# Side-chain swaps in a minibinder against a heavy metal-responsive transcriptional regulator

The target was a heavy metal-responsive transcriptional regulator from Cyanophyceae, or possibly one domain of it.

Target sequence: MKIGELSSKSQVPIKTIRYYEEIGLLPVPERTEGHFRLFPSETIERLLFIKRLQMLGLSLQEVKECLAVFDRGELPCAELRVKLERHIKATDLQIQELTALRQQLYDTLQNWDENPQPQANIICPNLQI

Starting binder sequence: GYRAYFRRMRRLGIDFLRKQGLSEETVDKAVALLDEAEKEGEAEADAEDALYEFFKDNGIPSSERYKFLALLQ

All structures and effects described here are predictions from a structural model and have not been verified by experiment.

## 1. E44I and A45E

In helix 3 of the binder, Glu44 had no stable target contact, and Ala45 grazed target Ile3 and Ile14. Together, the swaps were predicted to improve binding, and this mutant became the parent sequence. Glu45 packed against Ile14, while Ile44 remained unengaged. The longer side chain at 45 may have covered more hydrophobic surface, but neither swap was tested alone.

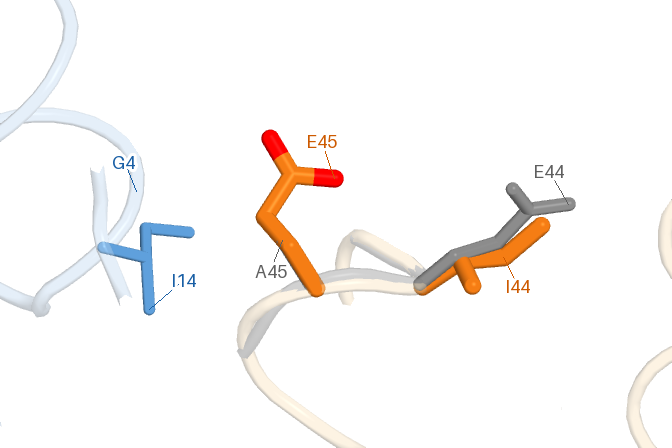
A45E and E44I with target Gly4 and Ile14, showing old side chains in gray, new ones in orange and target residues in blue. Dashes in these pictures mark polar contacts in a single prediction; some don't hold up in repeat predictions, and the text doesn't count them.

## 2. D57R

Binder Asp57, in helix 3, formed a salt bridge with target Arg31 and both hydrogen-bonded to and rested against target His35. Predicted binding was weaker with arginine. Arg57 only brushed His35, and other binder–target contacts disappeared: Tyr52–Glu22, Phe54–His35 and the Glu53–Arg31 salt bridge. A positive charge beside Arg31 probably replaced attraction with repulsion.

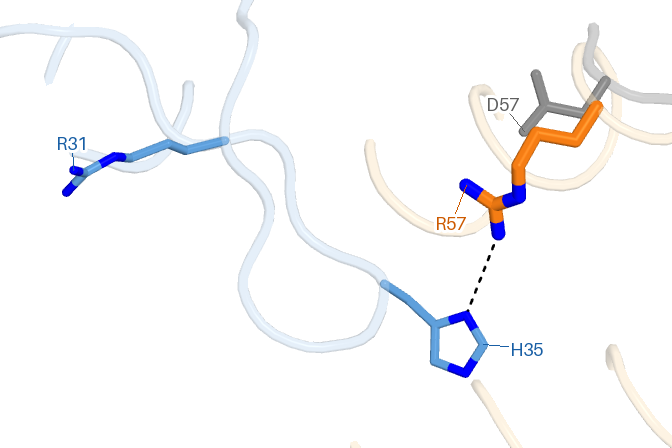
D57R with target Arg31 and His35.

## 3. R65H

Arg65, in binder helix 4, formed a salt bridge with target Glu22. Histidine was predicted to be strongly deleterious. His65 held no lasting target contact, presumably because this shorter, mostly neutral side chain lacked the reach and charge to pair with the carboxylate.

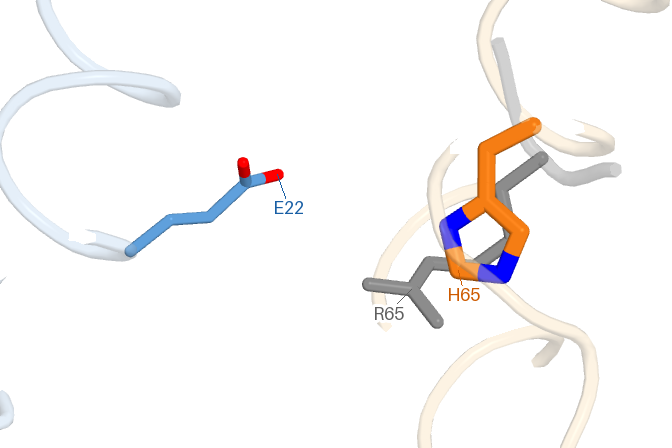
R65H with target Glu22.

## 4. D46Q

Asp46, in binder helix 3, lay against target Lys2 and Phe36 and hydrogen-bonded to the backbone of target Gly4. The swap was predicted to impair binding severely. The mutant could not be placed reliably on the target, so its contacts were unknown. A short carboxylate may have suited the Gly4 backbone and the nearby lysine better than a longer, neutral amide.

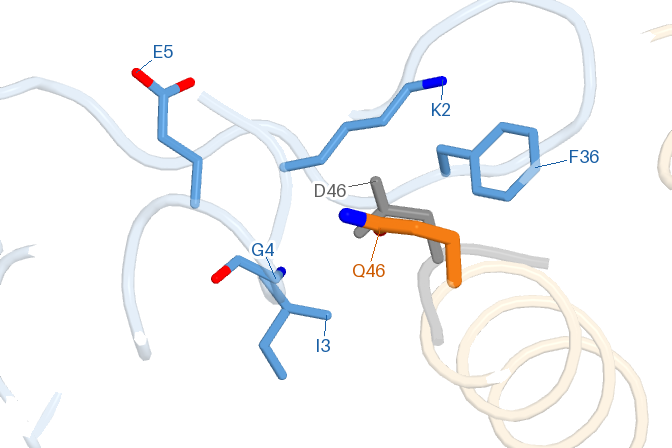
D46Q with target Lys2, Ile3, Gly4, Glu5 and Phe36.

## 5. A50I

Ala50, in binder helix 3, nestled against target His35 and Phe36. Isoleucine was predicted to destabilize the complex. Ile50 kept the Phe36 contact, but His35 lost its packing with binder residues 50 and 54 and its hydrogen bond to Asp57. The branched side chain probably crowded this target loop.

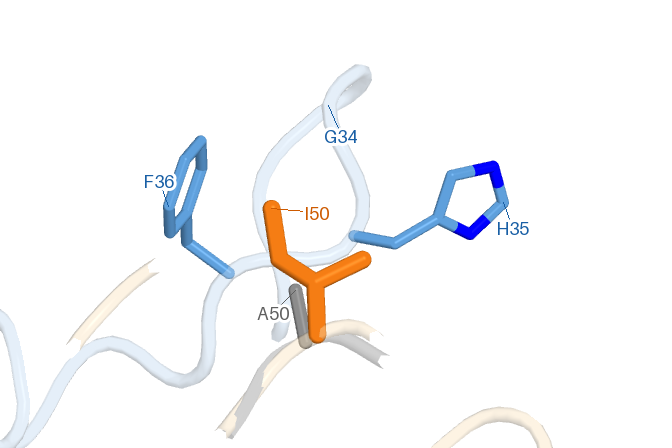
A50I with target Gly34, His35 and Phe36.

## 6. Y66M

Tyr66, in binder helix 4, hydrogen-bonded to target Glu22. Predicted binding was essentially unchanged with methionine, and the parent sequence was retained. Met66 made no persistent target contact, but binder Ser62 gained a hydrogen bond to Glu22. The tyrosine's bond thus appeared dispensable, or at least replaceable.

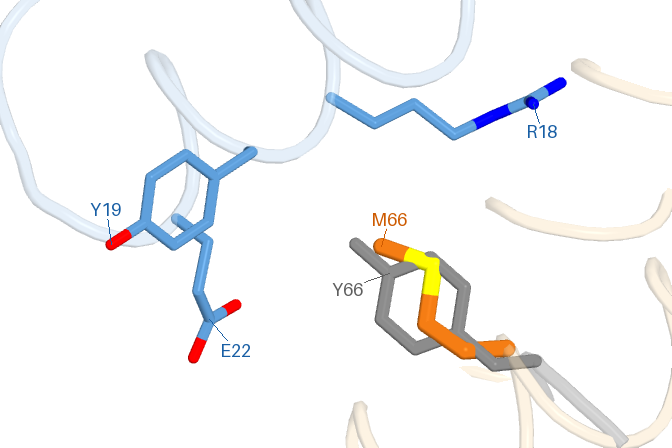
Y66M with target Arg18, Tyr19 and Glu22.

## 7. Y66E

The same tyrosine, hydrogen-bonded to target Glu22, was next exchanged for glutamate. This swap was predicted to be beneficial and was carried forward. Glu66 made only glancing contact with target Lys15 and Arg18. Since removing the ring with methionine had been neutral, the gain may have come from longer-range attraction to these basic residues.

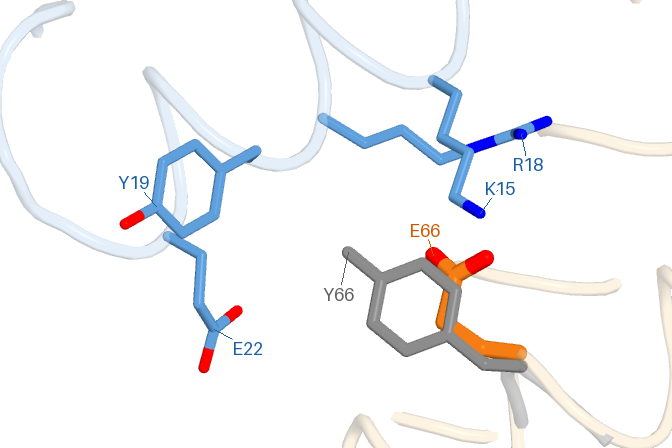
Y66E with target Lys15, Arg18, Tyr19 and Glu22.

## 8. L69Y

Leu69, in binder helix 4, lightly touched target Arg18. With tyrosine, predicted binding was much weaker. Tyr69 touched Arg18 just as lightly, so the contacts did not explain the loss. The larger, more polar ring may have disturbed the binder's own packing.

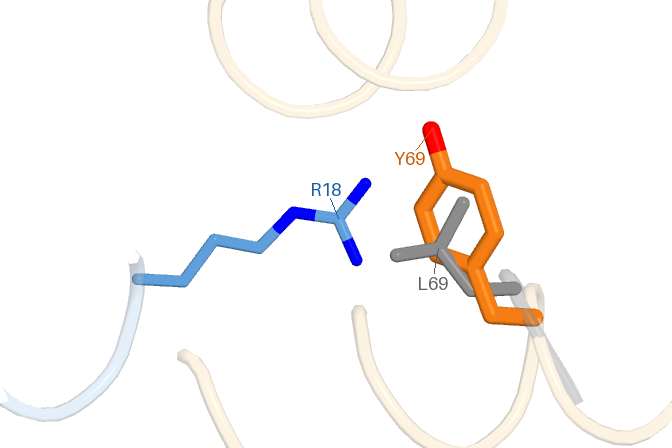
L69Y with target Arg18.

## 9. D49W

Binder Asp49, in helix 3, formed salt bridges with target Arg18 and Arg37 and packed against target Ile3. Tryptophan was predicted to destabilize the complex greatly, and no dependable binding arrangement emerged. The swap probably left the arginines without a shared counter-charge while forcing a large ring into the space of a small side chain.

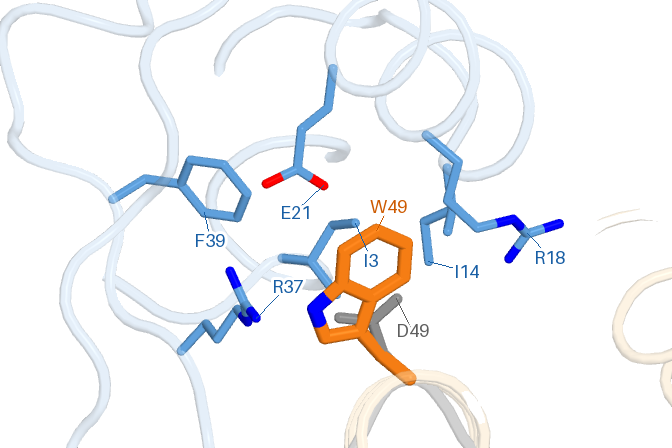
D49W with target Ile3, Ile14, Arg18, Glu21, Arg37 and Phe39.

## 10. D46K

Lysine replaced binder Asp46, which contacted target Lys2, Phe36 and the Gly4 backbone. Predicted binding was sharply reduced. As with glutamine, the binder's position on the target became uncertain. Both swaps lengthened the side chain and removed its negative charge, and lysine may also have repelled Lys2.

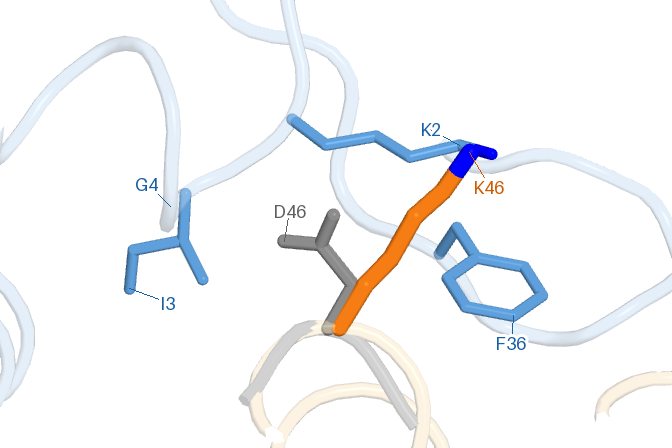
D46K, with the mutant laid onto the pose of the parent sequence, beside target Lys2, Ile3, Gly4 and Phe36.

## 11. E53Y

Glu53, in binder helix 3, formed salt bridges with target Arg31 and Arg37 and lay along the latter. The swap was predicted to be neutral and was not adopted. Tyr53 packed against target Arg18 and Arg37 and hydrogen-bonded to Arg37, while binder Asp57 lost its hydrogen bond to target His35. Aromatic rings pair well with arginine, which may have offset the lost polar interactions.

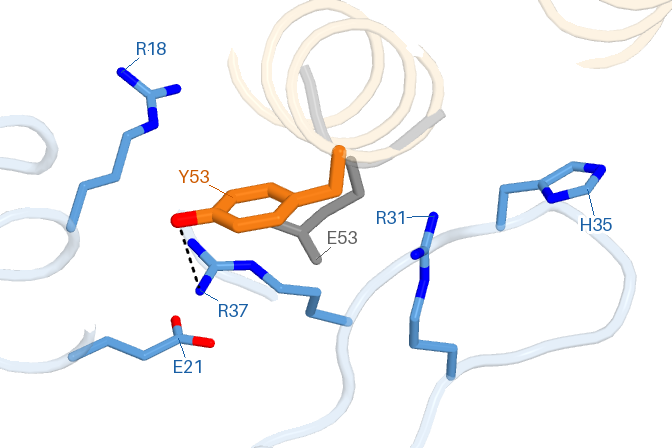
E53Y with target Arg18, Glu21, Arg31, His35 and Arg37.

## 12. S62Y

Ser62, in binder helix 4, made marginal contact with target Glu22. Predicted binding was stronger with tyrosine, giving a new parent sequence. Tyr62 packed against both Tyr19 and Glu22 of the target. The ring likely covered surface that serine was too small to reach.

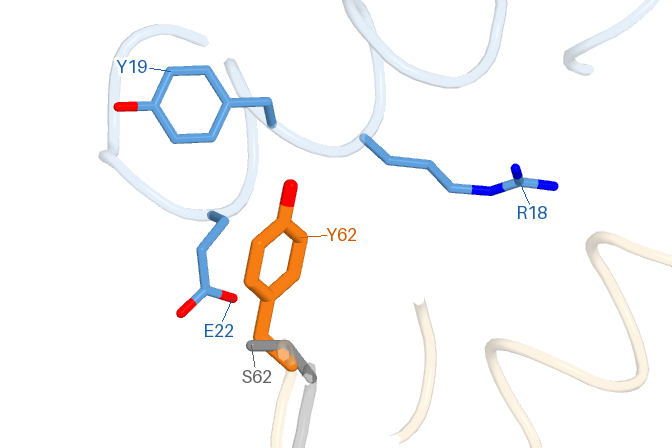
S62Y with target Arg18, Tyr19 and Glu22.

## 13. A37P and D46E

Ala37, in binder helix 2, skimmed target Phe36, while Asp46 engaged target Lys2, Phe36 and the Gly4 backbone. The pair was predicted to impair binding. Pro37 packed against Phe36 and Glu46 preserved the aspartate's contacts, but binder Phe54 left target His35, and the salt bridge from binder Lys56 to target Glu21 broke. Proline may have distorted its helix, or the longer acid may have shifted the binder; the two effects could not be separated.

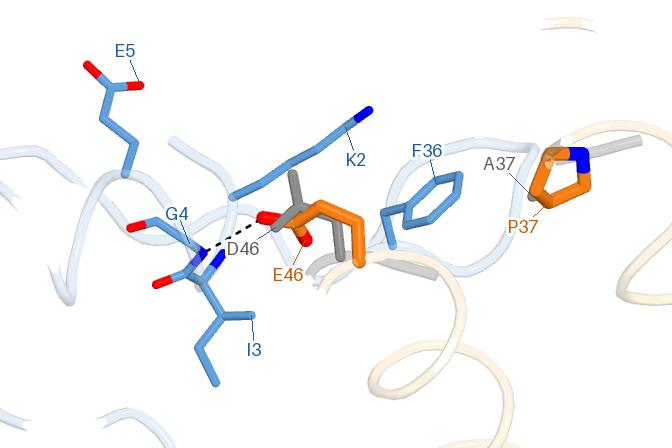
D46E and A37P with target Lys2, Ile3, Gly4, Glu5 and Phe36.

## 14. A50N

Binder Ala50, which sat against target His35 and Phe36, was changed to asparagine. The mutant was predicted to bind far more weakly. Asn50 kept both contacts and added a hydrogen bond to the backbone of target Gly34, yet binder Phe54 again lost His35. The new bond apparently could not compensate for extra bulk in a tight space.

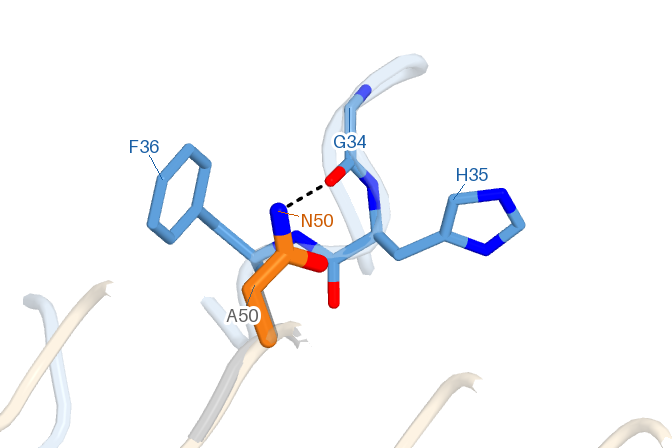
A50N with target Gly34, His35 and Phe36.

## 15. A50F

Phenylalanine was then placed at binder position 50, where alanine met target His35 and Phe36. It was predicted to be highly deleterious. The ring contacted both residues, but the binder–target pairs Asp46–Phe36, Phe54–His35 and Lys56–Glu21 were lost. With polar and hydrophobic replacements alike faring poorly, size was the likeliest cause.

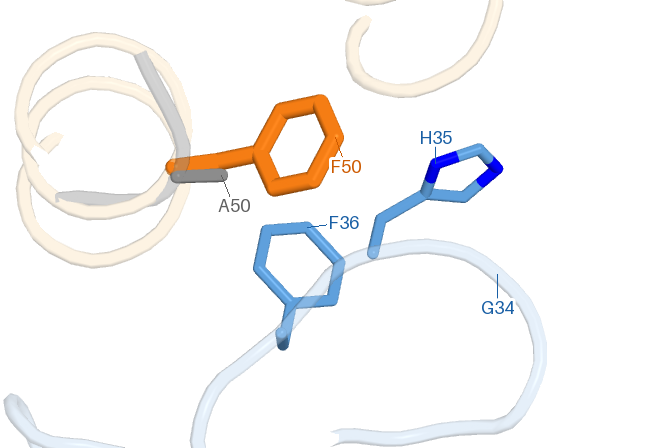
A50F with target Gly34, His35 and Phe36.

## 16. A50V and Y62K

Binder Ala50 packed against target His35 and Phe36, and binder Tyr62 against target Tyr19 and Glu22. Predicted binding was greatly reduced in the double mutant. Val50 kept the alanine's partners, and Lys62 formed a salt bridge with Glu22 but gave up Tyr19. Also lost were the binder–target packing pairs Glu53–Arg31 and Phe54–His35 and the Asp57–His35 hydrogen bond. These losses resembled the apparent crowding in other Ala50 mutants, although removing the tyrosine could also have contributed.

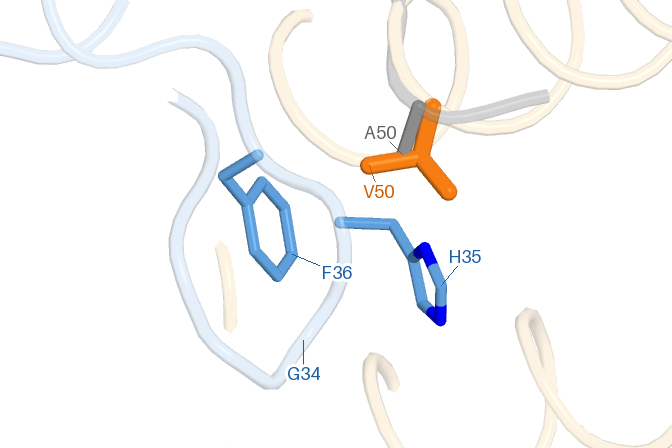
A50V with target Gly34, His35 and Phe36.

## 17. D57E

Binder Asp57 formed a salt bridge with target Arg31 and a hydrogen bond with target His35. Glutamate was predicted to destabilize the complex. Glu57 kept both interactions and added packing against Arg31, but binder Lys56 lost its salt bridge to target Glu21. Accommodating the extra methylene may have shifted this part of helix 3, suggesting that length mattered as well as charge.

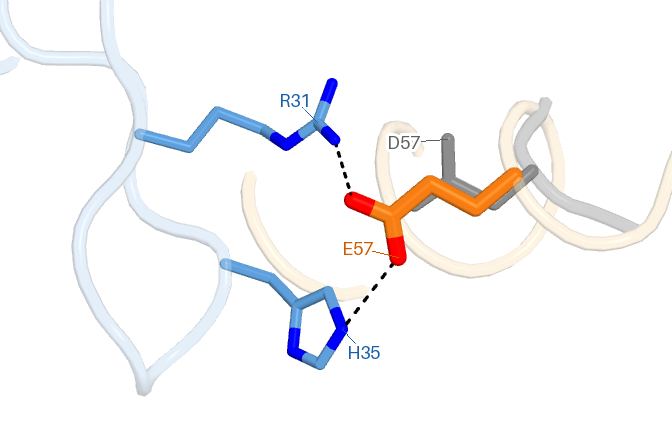
D57E with target Arg31 and His35.

## 18. L33N and A47N

Leu33, in binder helix 2, packed against target His35, and Ala47, in helix 3, grazed target Phe36. The combination was predicted to impair binding substantially. Asn33 retained only faint contact with His35, and Asn47 was no more engaged than the alanine. Lost hydrophobic packing or the low helix propensity of asparagine could have been responsible, and neither swap could be singled out.

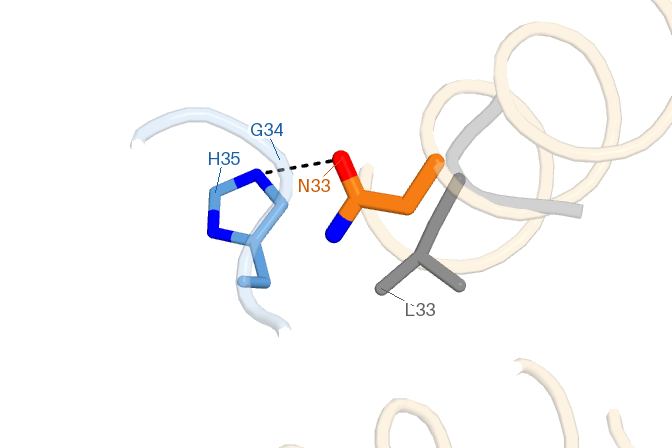
L33N with target Gly34 and His35.

## Final design and the target's preferences

The best design was the mutant from section 12, carrying E44I, A45E, S62Y and Y66E. Its interface was modelled with confidence, and its predicted binding was much stronger than that of the starting binder.

Final binder sequence: GYRAYFRRMRRLGIDFLRKQGLSEETVDKAVALLDEAEKEGEAIEDAEDALYEFFKDNGIPYSEREKFLALLQ

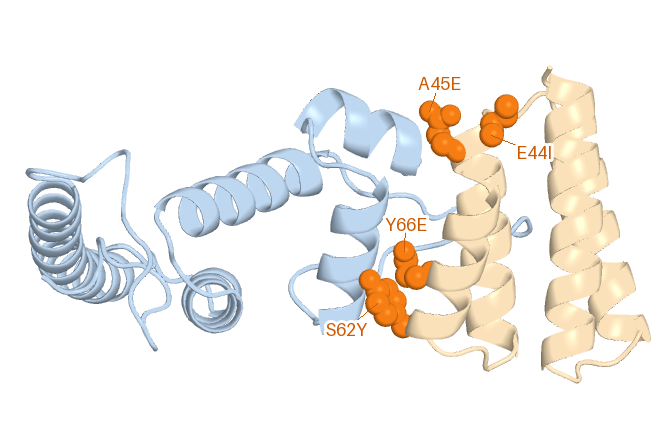
The final complex, with the target in pale blue, the binder in pale orange and side chains that differ from the start as orange spheres.

The predictions favored an acidic face on binder helix 3, with aspartate at position 46 for target Lys2 and the Gly4 backbone, at 49 for target Arg18 and Arg37, and at 57 for target Arg31 and His35. Binder position 53 accepted either glutamate or tyrosine against the arginines. Binder Glu42 and Lys56 added salt bridges to target Lys2 and Glu21, respectively, and binder Tyr52 packed against target Arg18, though these positions were not varied.

Against the target's His35–Phe36 loop, the predictions favored a small alanine at binder position 50, with Leu33 and Phe54 packing against His35. On binder helix 4, they favored tyrosine at 62 over target Tyr19 and Glu22, arginine at 65 to pair with Glu22, glutamate at 66 near target Lys15 and Arg18, and leucine at 69 against Arg18. Binder Glu45 added contact with target Ile14, but its predicted benefit was seen only together with Ile44.

The predictions argued against enlarging binder Ala50, removing or reversing the charges of the binder's key aspartates or Arg65, lengthening Asp57, and placing tyrosine at 69. The predicted gains came from positions that had been loosely engaged or dispensable, whereas a new contact at an already snug position often came at the expense of others nearby.